# A nanobody against the C-terminal face of a Thiobacillus protein

How does a binder grip a surface that offers so little side chain to hold? The site on this haemolysin-type calcium binding-related domain-containing protein, from an unclassified Thiobacillus, is a helical stretch rich in alanine, bordered by glutamines and aspartates. A partner must fit the small nonpolar groups while accommodating the polar ones around them.

Target sequence: MVWEHGFQRDGACEHCLYRGGAGDDQITGSQGDDVFSGGTGADRIAGGLGNDTYIFGRGDSMDTVIENDTTAGNADVAQFLSGISADQIWFRQVGNNLETSIIGTSDKLVIKDWYLGSANHVEQFKTTDGAQTLLDSNVANLVNAMASFAPPAAGQTTLPQNYQDALAGVIAANWQ

Starting nanobody (VHH) sequence: EVQLVESGGGLVQAGGSLRLSCVASGIDFSKAVLAWYRQPPGNERDWVATIGIKISLYADSVKGRFTVSRDNAKNTLYLQMNSLEPEDTATYYCWDYDNQIWGQGTLVTVSS

Predicted structure:
């Protein structure tokens, strides 16, 4: 199922692929296991029930994921596409939200209300190139370590030396 | 007792290659998070590379030239150094993040 800008579709299928395309989209998933790609623009994605995958890549701008799944054993995944390394993903608490961003860019995947309860979590963050996984239970280690630093400035696509020295160990320990 | 013992340092010409080893004992090596650091003469220790289970991270100054690897059967951490430059001259140390322990270091000298 494909979405256009400004349109919202009911989740009528199991195991759907949802694409927002260009523009600011609102995407509502089904009760099944869905895959979402917001595309470019500031997109809002409500995955619904089931084990959902939220695809995020460079140039996607700011996408907001609204999880609200209290189902025990759910396995929602935020999948970072090829060209994004684990040491290029910055984790930050912003209000009640978890903000993940690609360093040096304006590209952000925001998990709404992460800090209000585990029902709002994605359970795994994954990289494509290294096939590494960060579990939701380990996100706090990265958020806490990164909170000692300002996020890298626009155009800084690699970590400064002092950031690397402080963060390489925690990144390597938590991305499995 | 946790011990880290580096070896493989020496004198090498610019453009050459060298492989360093760090043999670990007293740790669960297959799950360890380990690093290489280097201390150039008269300077502070600088981070070089870190290796976890599925991830390797490199300082910008060595990316593409150095490779960190591990042999879990031998409890050994490696640093393969290619395209060496005089600026790579340093004492190289291995580091265990969990136990916060250094090895004793191995000296690498790169001559022009």
């Amino acid at each position: 199922m494909v979405w256009e800008h400004g349109f919202q579709r009911d989740g009528a299928c199991e195991h759907c692929l949802y694409r927002g395309g260009a523009g600011d989209d609102q995407i509502t998933g089904s009760q099944g296991d869905d895959v979402f790609s917001g595309g470019t623009g500031a997109d809002r994605i409500a995955g619904g029930l089931g084990n959902d995958t939220y695809i995020f890549g460079r140039g996607d701008s700011m996408d907001t994921v609204i999880e609200n799944d209290t189902t025990a054993g759910n396995a929602d995944v935020a999948q970072f596409l090829s060209g994004i390394s684990a040491d290029q993903i910055w984790f930050r608490q912003v209000g009640n939200n978890l903000e993940t961003s690609i360093i040096g860019t304006s590209d952000k995947l925001v998990i709404k209300d992460w800090y209000l309860g585990s029902a709002n979590h994605v359970e795994q963050f994954k990289t494509t190139d290294g096939a590494q996984t960060l579990l939701d239970s380990n996100v706090a280690n990265l958020v806490n370590a990164m909170a000692s630093f300002a996020p890298p400035a626009a155009g800084q696509t690699t970590l400064p030396q002092n950031y690397q020295d402080a963060l390489a160990g925690v990144i390597a320990a938590n991305w499995q | 007792e946790v011990q880290l013992v580096e070896s493989g340092g020496g004198l090498v010409q610019a453009g050459g290659s060298l492989r360093l080893s760090c043999v670990a004992s007293g740790i669960d090596f297959s799950k360890a998070v380990l690093a290489w650091y280097r201390q150039p003469p008269g300077n502070e220790r600088d981070w070089v590379a870190t290796i976890g289970i599925k991830i390797s991270l490199y300082a910008d100054s060595v990316k593409g030239r150095f490779t960190v690897s591990r042999d879990n059967a031998k409890n050994t951490l490696y640093l393969q150094m290619n395209s060496l430059e005089p600026e790579d001259t340093a004492t190289y140390y291995c580091w265990d993040y969990d136990n916060q322990i250094w090895g004793q270091g191995t000296l690498v000298t790169v001559s022009s």

All structures are computed, as is every verdict on whether a mutation strengthens, weakens or maintains binding; nothing is measured. Residues are numbered sequentially along each chain, not by an antibody scheme, and belong to the nanobody unless assigned to the target. Each mutant is made from and compared with the reference, the best design so far.

## The CDR2 face and its neighbours

L57A underperforms the starting reference by a wide margin in silico. L57, in CDR2, lies against target D87, A168 and I171, whereas the mutant has no reliably modelled binding mode. Alanine is probably too short to span the target's loop and helix as leucine does.

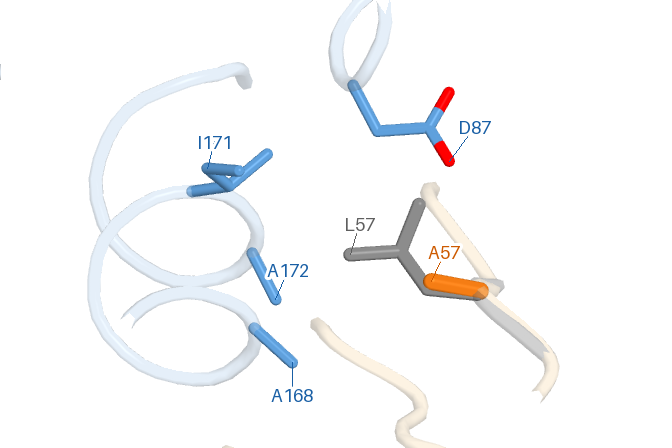
L57A overlaid on the reference pose, with the old side chain gray, the new one orange, and target D87, A168, I171 and A172 blue. The close-ups each come from a single predicted structure, whose polar contacts are dashed; only those that persist from model to model count as bonds in the text.

With G52F, predicted affinity is much lower. G52 of CDR2 only grazes target A172, and with phenylalanine there the nanobody cannot be placed with confidence. A glycine that makes little contact may still matter, plausibly because there is no room for a side chain.

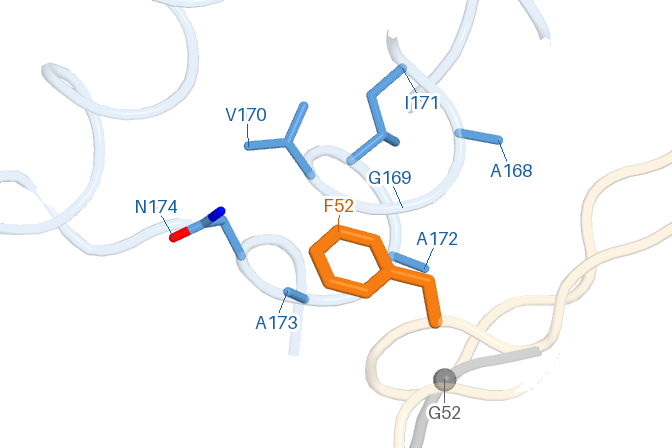
G52F overlaid on the reference pose, beside target A168 through N174.

The combination of T50A, L57Y and Y58M underperforms severely in silico. In the reference, T50 and L57 both meet target A168, while Y58 brushes target Q164. No dependable complex emerges for the mutant. Lost threonine packing or the bulk and hydroxyl of tyrosine could be responsible, but the effects cannot be separated.

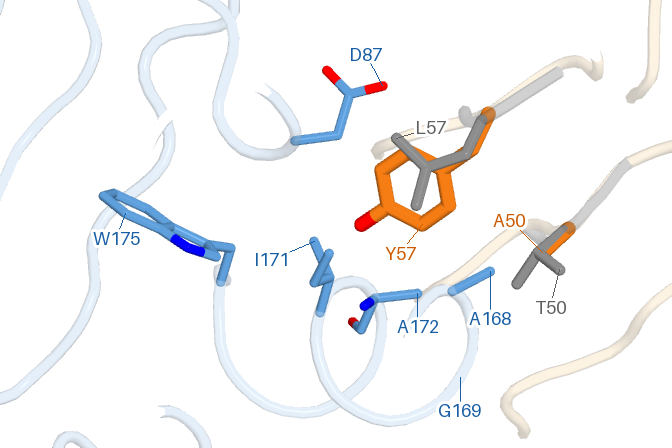
L57Y and T50A overlaid on the reference pose, near target D87, A168, I171 and A172.

Y97L, in CDR3, gives far lower predicted affinity. The tyrosine rests on target G169, and the leucine mutant has no convincing docked position. Glycine leaves a flat patch on a helix, which a planar ring may cover better than a branched side chain.

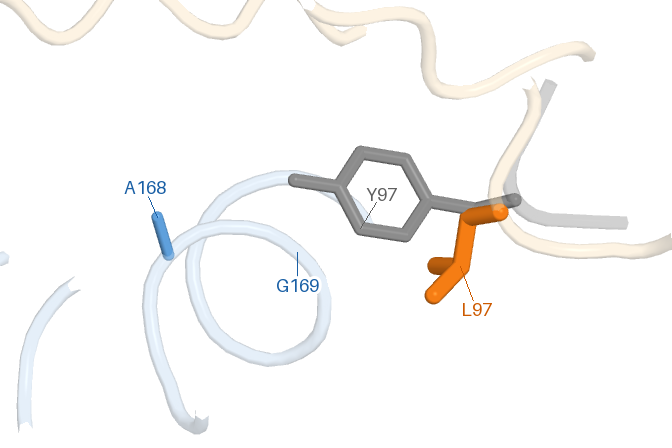
Y97L beside target A168 and G169.

Predicted affinity is much lower for K54S with I55L and L57A. In the reference, the K54 backbone hydrogen-bonds to target Q132, and I55 contacts target Q132 and A172. The mutant's placement is uncertain. Because L57A is so damaging alone, this result says little about the other two mutations.

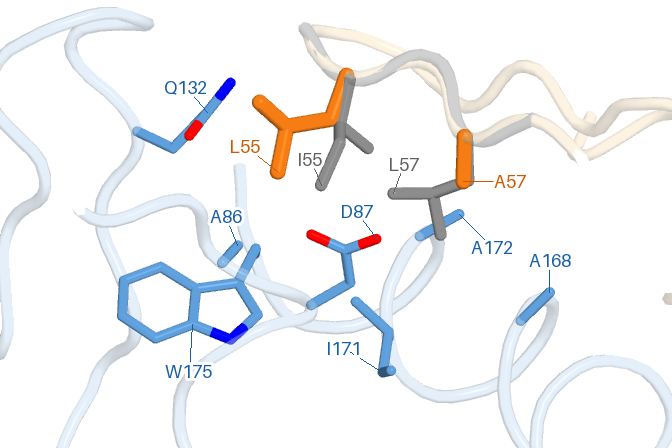
I55L and L57A overlaid on the reference pose, near target D87, Q132, I171 and A172.

The double mutant V33A and K54G greatly underperforms in silico. V33, in CDR1, normally touches target A173, and K54 lies against target Q176; no trustworthy arrangement is found once both are shortened. Reduced packing and a more flexible CDR2 are both possible causes.

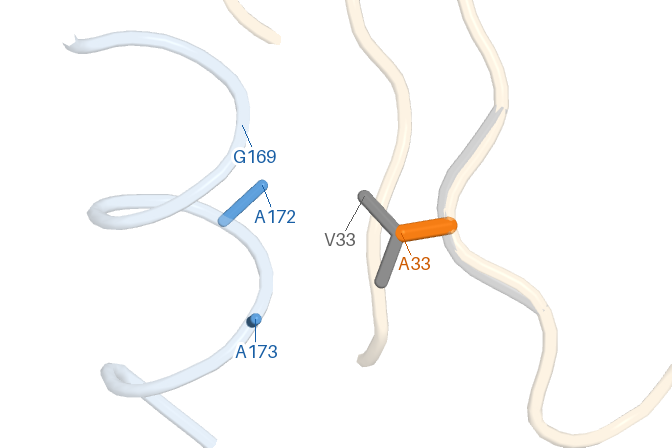
V33A overlaid on the reference pose, near target G169, A172 and A173.

Pairing V33W with Y58W leaves predicted affinity far lower. Large indole rings replace the valine on target A173 and the tyrosine at the edge of target Q164, and the model settles on no clear complex. Crowding against the helix at position 33 is a reasonable suspicion, though Y58W may contribute.

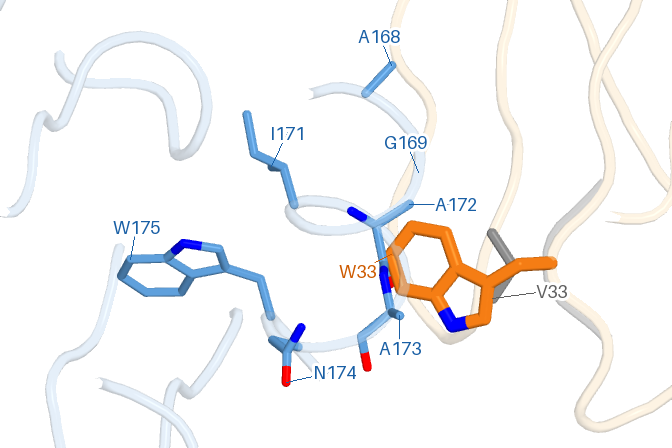
V33W overlaid on the reference pose, near target G169, A172, A173 and N174.

T50L with Y58R underperforms heavily in silico. The reference sets T50 against target A168, with Y58 only skimming target Q164, and the mutant cannot be docked reliably. Leucine may be too long for the space that threonine fills, but the added charge at position 58 confounds that reading.

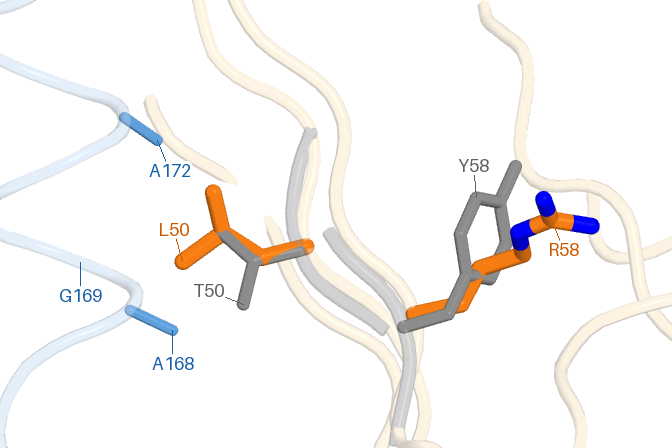
T50L and Y58R overlaid on the reference pose, with target A168, G169 and A172.

For G52R with I55L, predicted affinity is much lower. Both original residues sit by target A172, and the mutant yields no credible binding geometry. Arginine, like phenylalanine, probably overfills position 52, although I55L is not excluded as a cause.

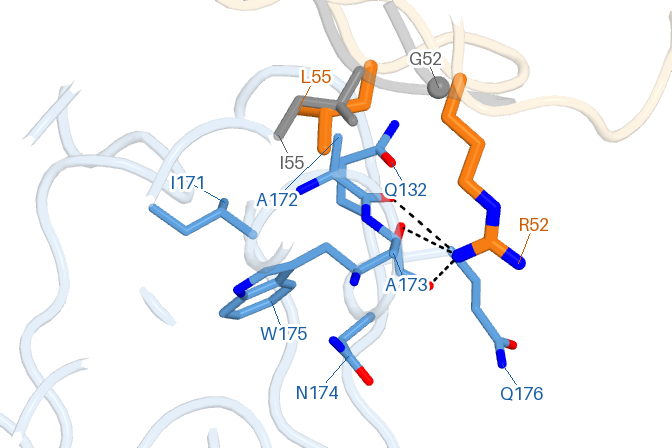
G52R and I55L near target Q132 and I171 through Q176.

## The CDR3 edge

D98Q outperforms the starting design in silico and becomes the reference. Neither aspartate nor glutamine makes a persistent target contact here, so direct contacts do not explain the gain. The neighbouring Y97, however, now reaches target A173. Replacing a carboxylate with a neutral amide may let CDR3 settle closer, or ease repulsion from this acidic target.

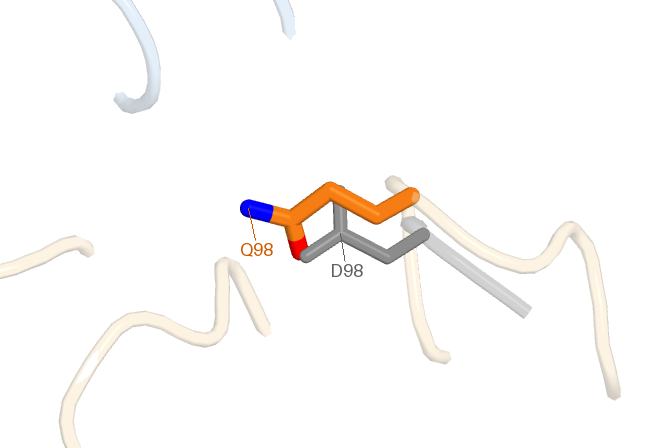
D98Q, with no target residue close enough to be drawn.

Y58R with Y97N underperforms this reference by a wide margin in silico. R58 brushes target Q164 much as tyrosine does. Y97 covers target G169, V170 and A173, but N97 retains only G169. The contacts thus suggest that losing the ring is the main cost, since a small polar amide is a poor cover for a nonpolar patch.

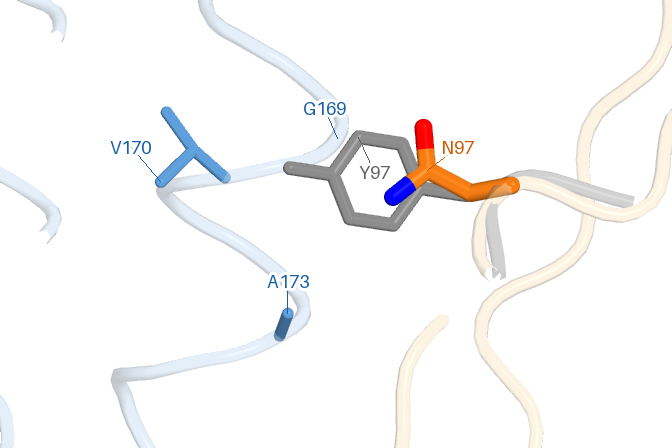
Y97N beside target G169, V170 and A173.

## CDR1 and the target's C-terminus

With V33A and I53R, predicted affinity is higher, and both mutations join D98Q in the reference. A33 keeps the contacts that valine makes at this stage with target A172 and A173. I53 has no lasting partner, whereas R53 lies against target Q176 and hydrogen-bonds to it. Elsewhere, I55 loses target Q132 and Y97 loses target A173. Arginine's reach and hydrogen-bond donors suit a terminal glutamine and may outweigh those losses, but neither mutation is tested alone.

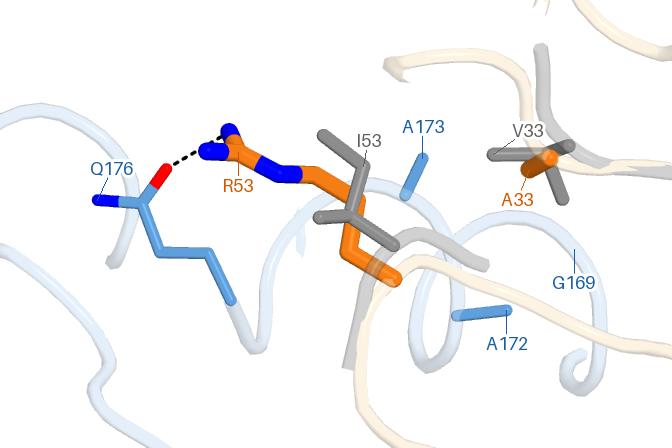
V33A and I53R with target G169, A172, A173 and Q176.

A33G sharply underperforms in silico. It removes the methyl group that faces target A172 and A173, leaving no well-defined complex. Position 33 appears to need a small side chain, whether for packing or to restrain the backbone.

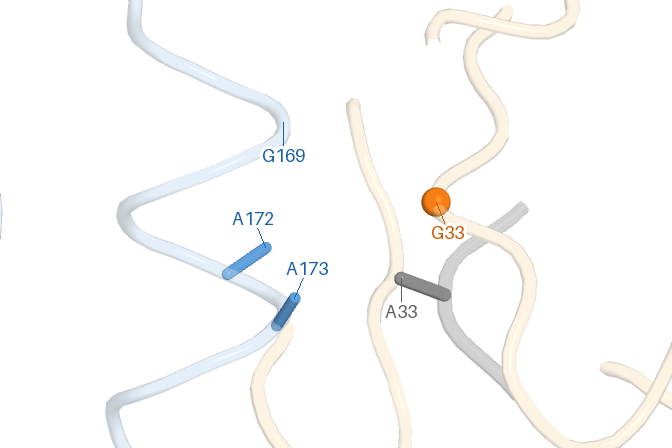
A33G beside target G169, A172 and A173.

The triple mutant R53K, K54S and I55L has lower predicted affinity. K53 loses arginine's hydrogen bond to target Q176 and merely grazes target A172. K54 hydrogen-bonds to the backbone of target A131 and, through its own backbone, to target Q132, while S54 makes only glancing contacts. L55 trades target A172 for target A86, Q132, I171 and W175. That broader packing apparently fails to repay the lost hydrogen bonds.

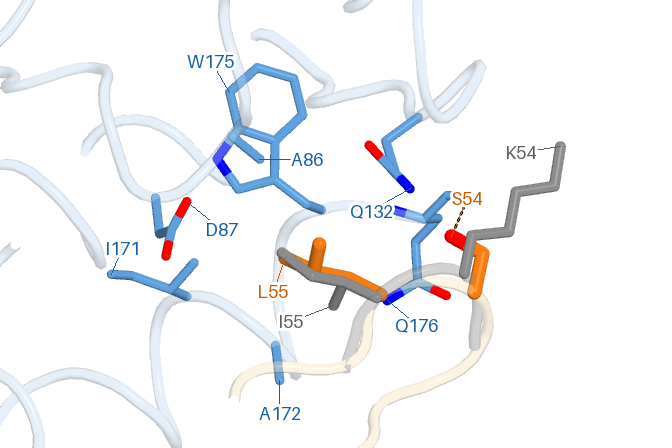
I55L and K54S near target A86, Q132, I171, W175 and Q176.

## CDR2 along the target helix

I51L underperforms the reference in silico. Isoleucine and leucine alike make only marginal contact with target A172, so the interface offers no explanation. The altered branching may affect how CDR2 is supported within the nanobody.

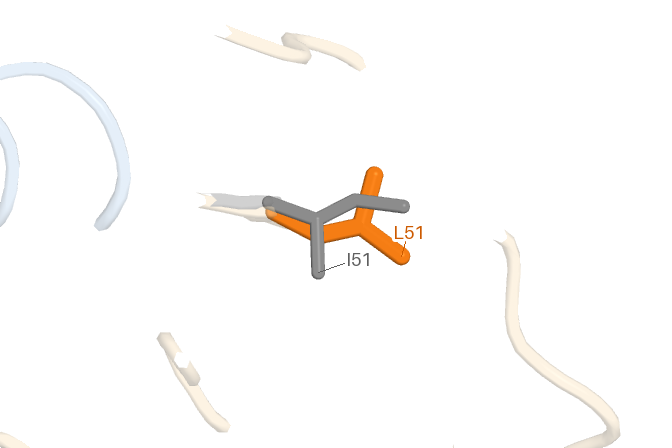
I51L, with no target residue near enough to appear.

Together, I51L, L57F and Y97H give higher predicted affinity, and all three enter the reference. F57 keeps leucine's contacts with target D87, A168 and I171 and adds target Q164. H97 covers target G169, V170 and A173, where the preceding reference's tyrosine meets only G169. L51 remains marginal.

Nearby, K54 gains packing against target Q132, I55 against target D87 and D60 against target Q161, while framework Y37 loses its hydrogen bond to target D165. Since I51L alone is unfavorable, the gain probably comes from one or both new rings fitting the shallow helical surface.

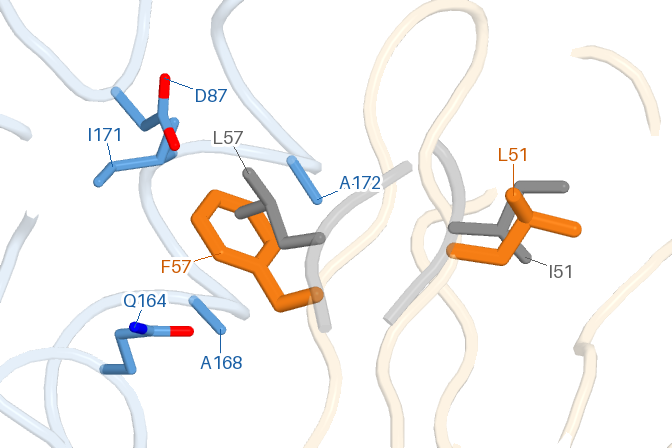
L57F and I51L with target D87, Q164, A168, I171 and A172.

G52D with F57L and Y58G greatly underperforms in silico. The nanobody is modelled in a different pose: D52 hydrogen-bonds to target S82 and T128, L57 leaves the helix for target V35 and I55, and G58 has no stable contact. A carboxylate at position 52 may be incompatible with the original fit. New hydrogen bonds in a displaced complex are not in themselves a sign of improvement.

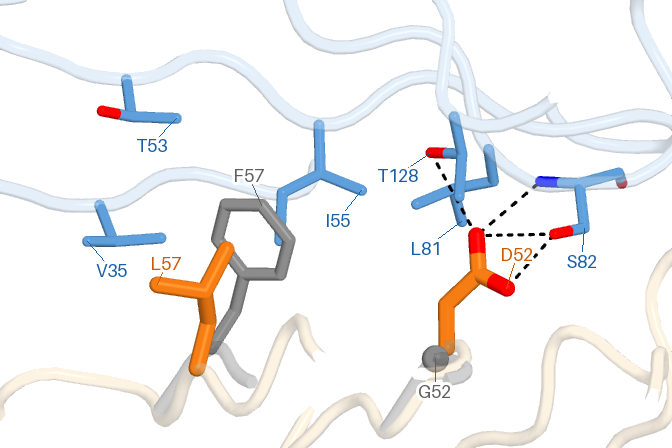
F57L and G52D, with the reference binder overlaid on the new pose, near target V35, I55, L81, S82 and T128.

Combining G52D with K54S makes predicted affinity far lower. The reference has G52 close to target A172 and K54 engaging target A131, Q132 and Q176; the mutant has no secure placement. Burying a charge beside the helix is probably costly, and shortening the lysine may add to the penalty.

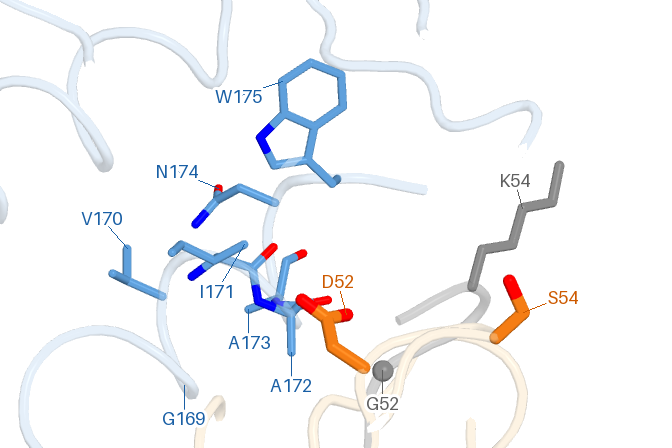
K54S and G52D overlaid on the reference pose, beside target G169 through W175.

## The interface as a whole

The best design carries V33A, I51L, I53R, L57F, Y97H and D98Q. It far outperforms the starting nanobody in silico, and its interface is predicted with confidence.

Final sequence: EVQLVESGGGLVQAGGSLRLSCVASGIDFSKAALAWYRQPPGNERDWVATLGRKISFYADSVKGRFTVSRDNAKNTLYLQMNSLEPEDTATYYCWDHQNQIWGQGTLVTVSS

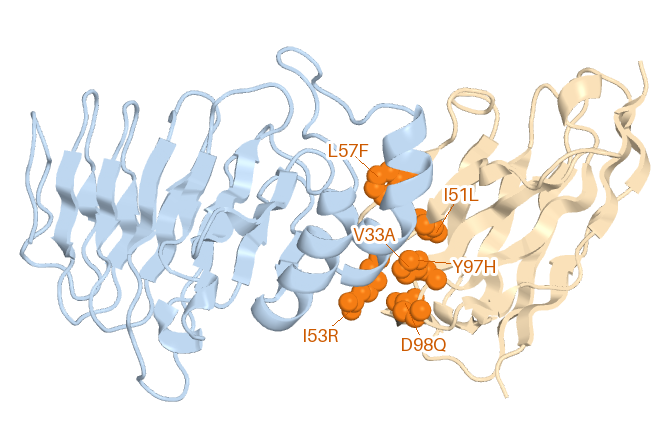
The final complex, with the target pale blue, the nanobody pale orange and the side chains that differ from the start as orange spheres.

The predictions favor a close, largely nonpolar fit along the target helix. Compact A33 meets target A172 and A173, T50 meets target A168, and glycine at position 52 presumably leaves clearance. Rings flank this centre: framework W47 over target Q164, D165 and A168, F57 between target D87 and the helix, and H97 over target G169, V170 and A173. Aliphatic I55 links target A86 and D87 with A172.

At the rim, the models prefer long polar side chains, with R53 hydrogen-bonding to target Q176 and K54 engaging target A131 and Q132. The D60 backbone bonds to target Q161 at the other end. Position 98 fares better as neutral glutamine than as aspartate, and in the final model it touches target A173.

The predictions argue most directly against glycine at 33, phenylalanine at 52, alanine at 57 and leucine at 97, each very unfavorable alone. Charged residues at 52, tryptophan at 33, shortening K54 and replacing T50 or Y58 also look best avoided, although that evidence comes only from combined mutations.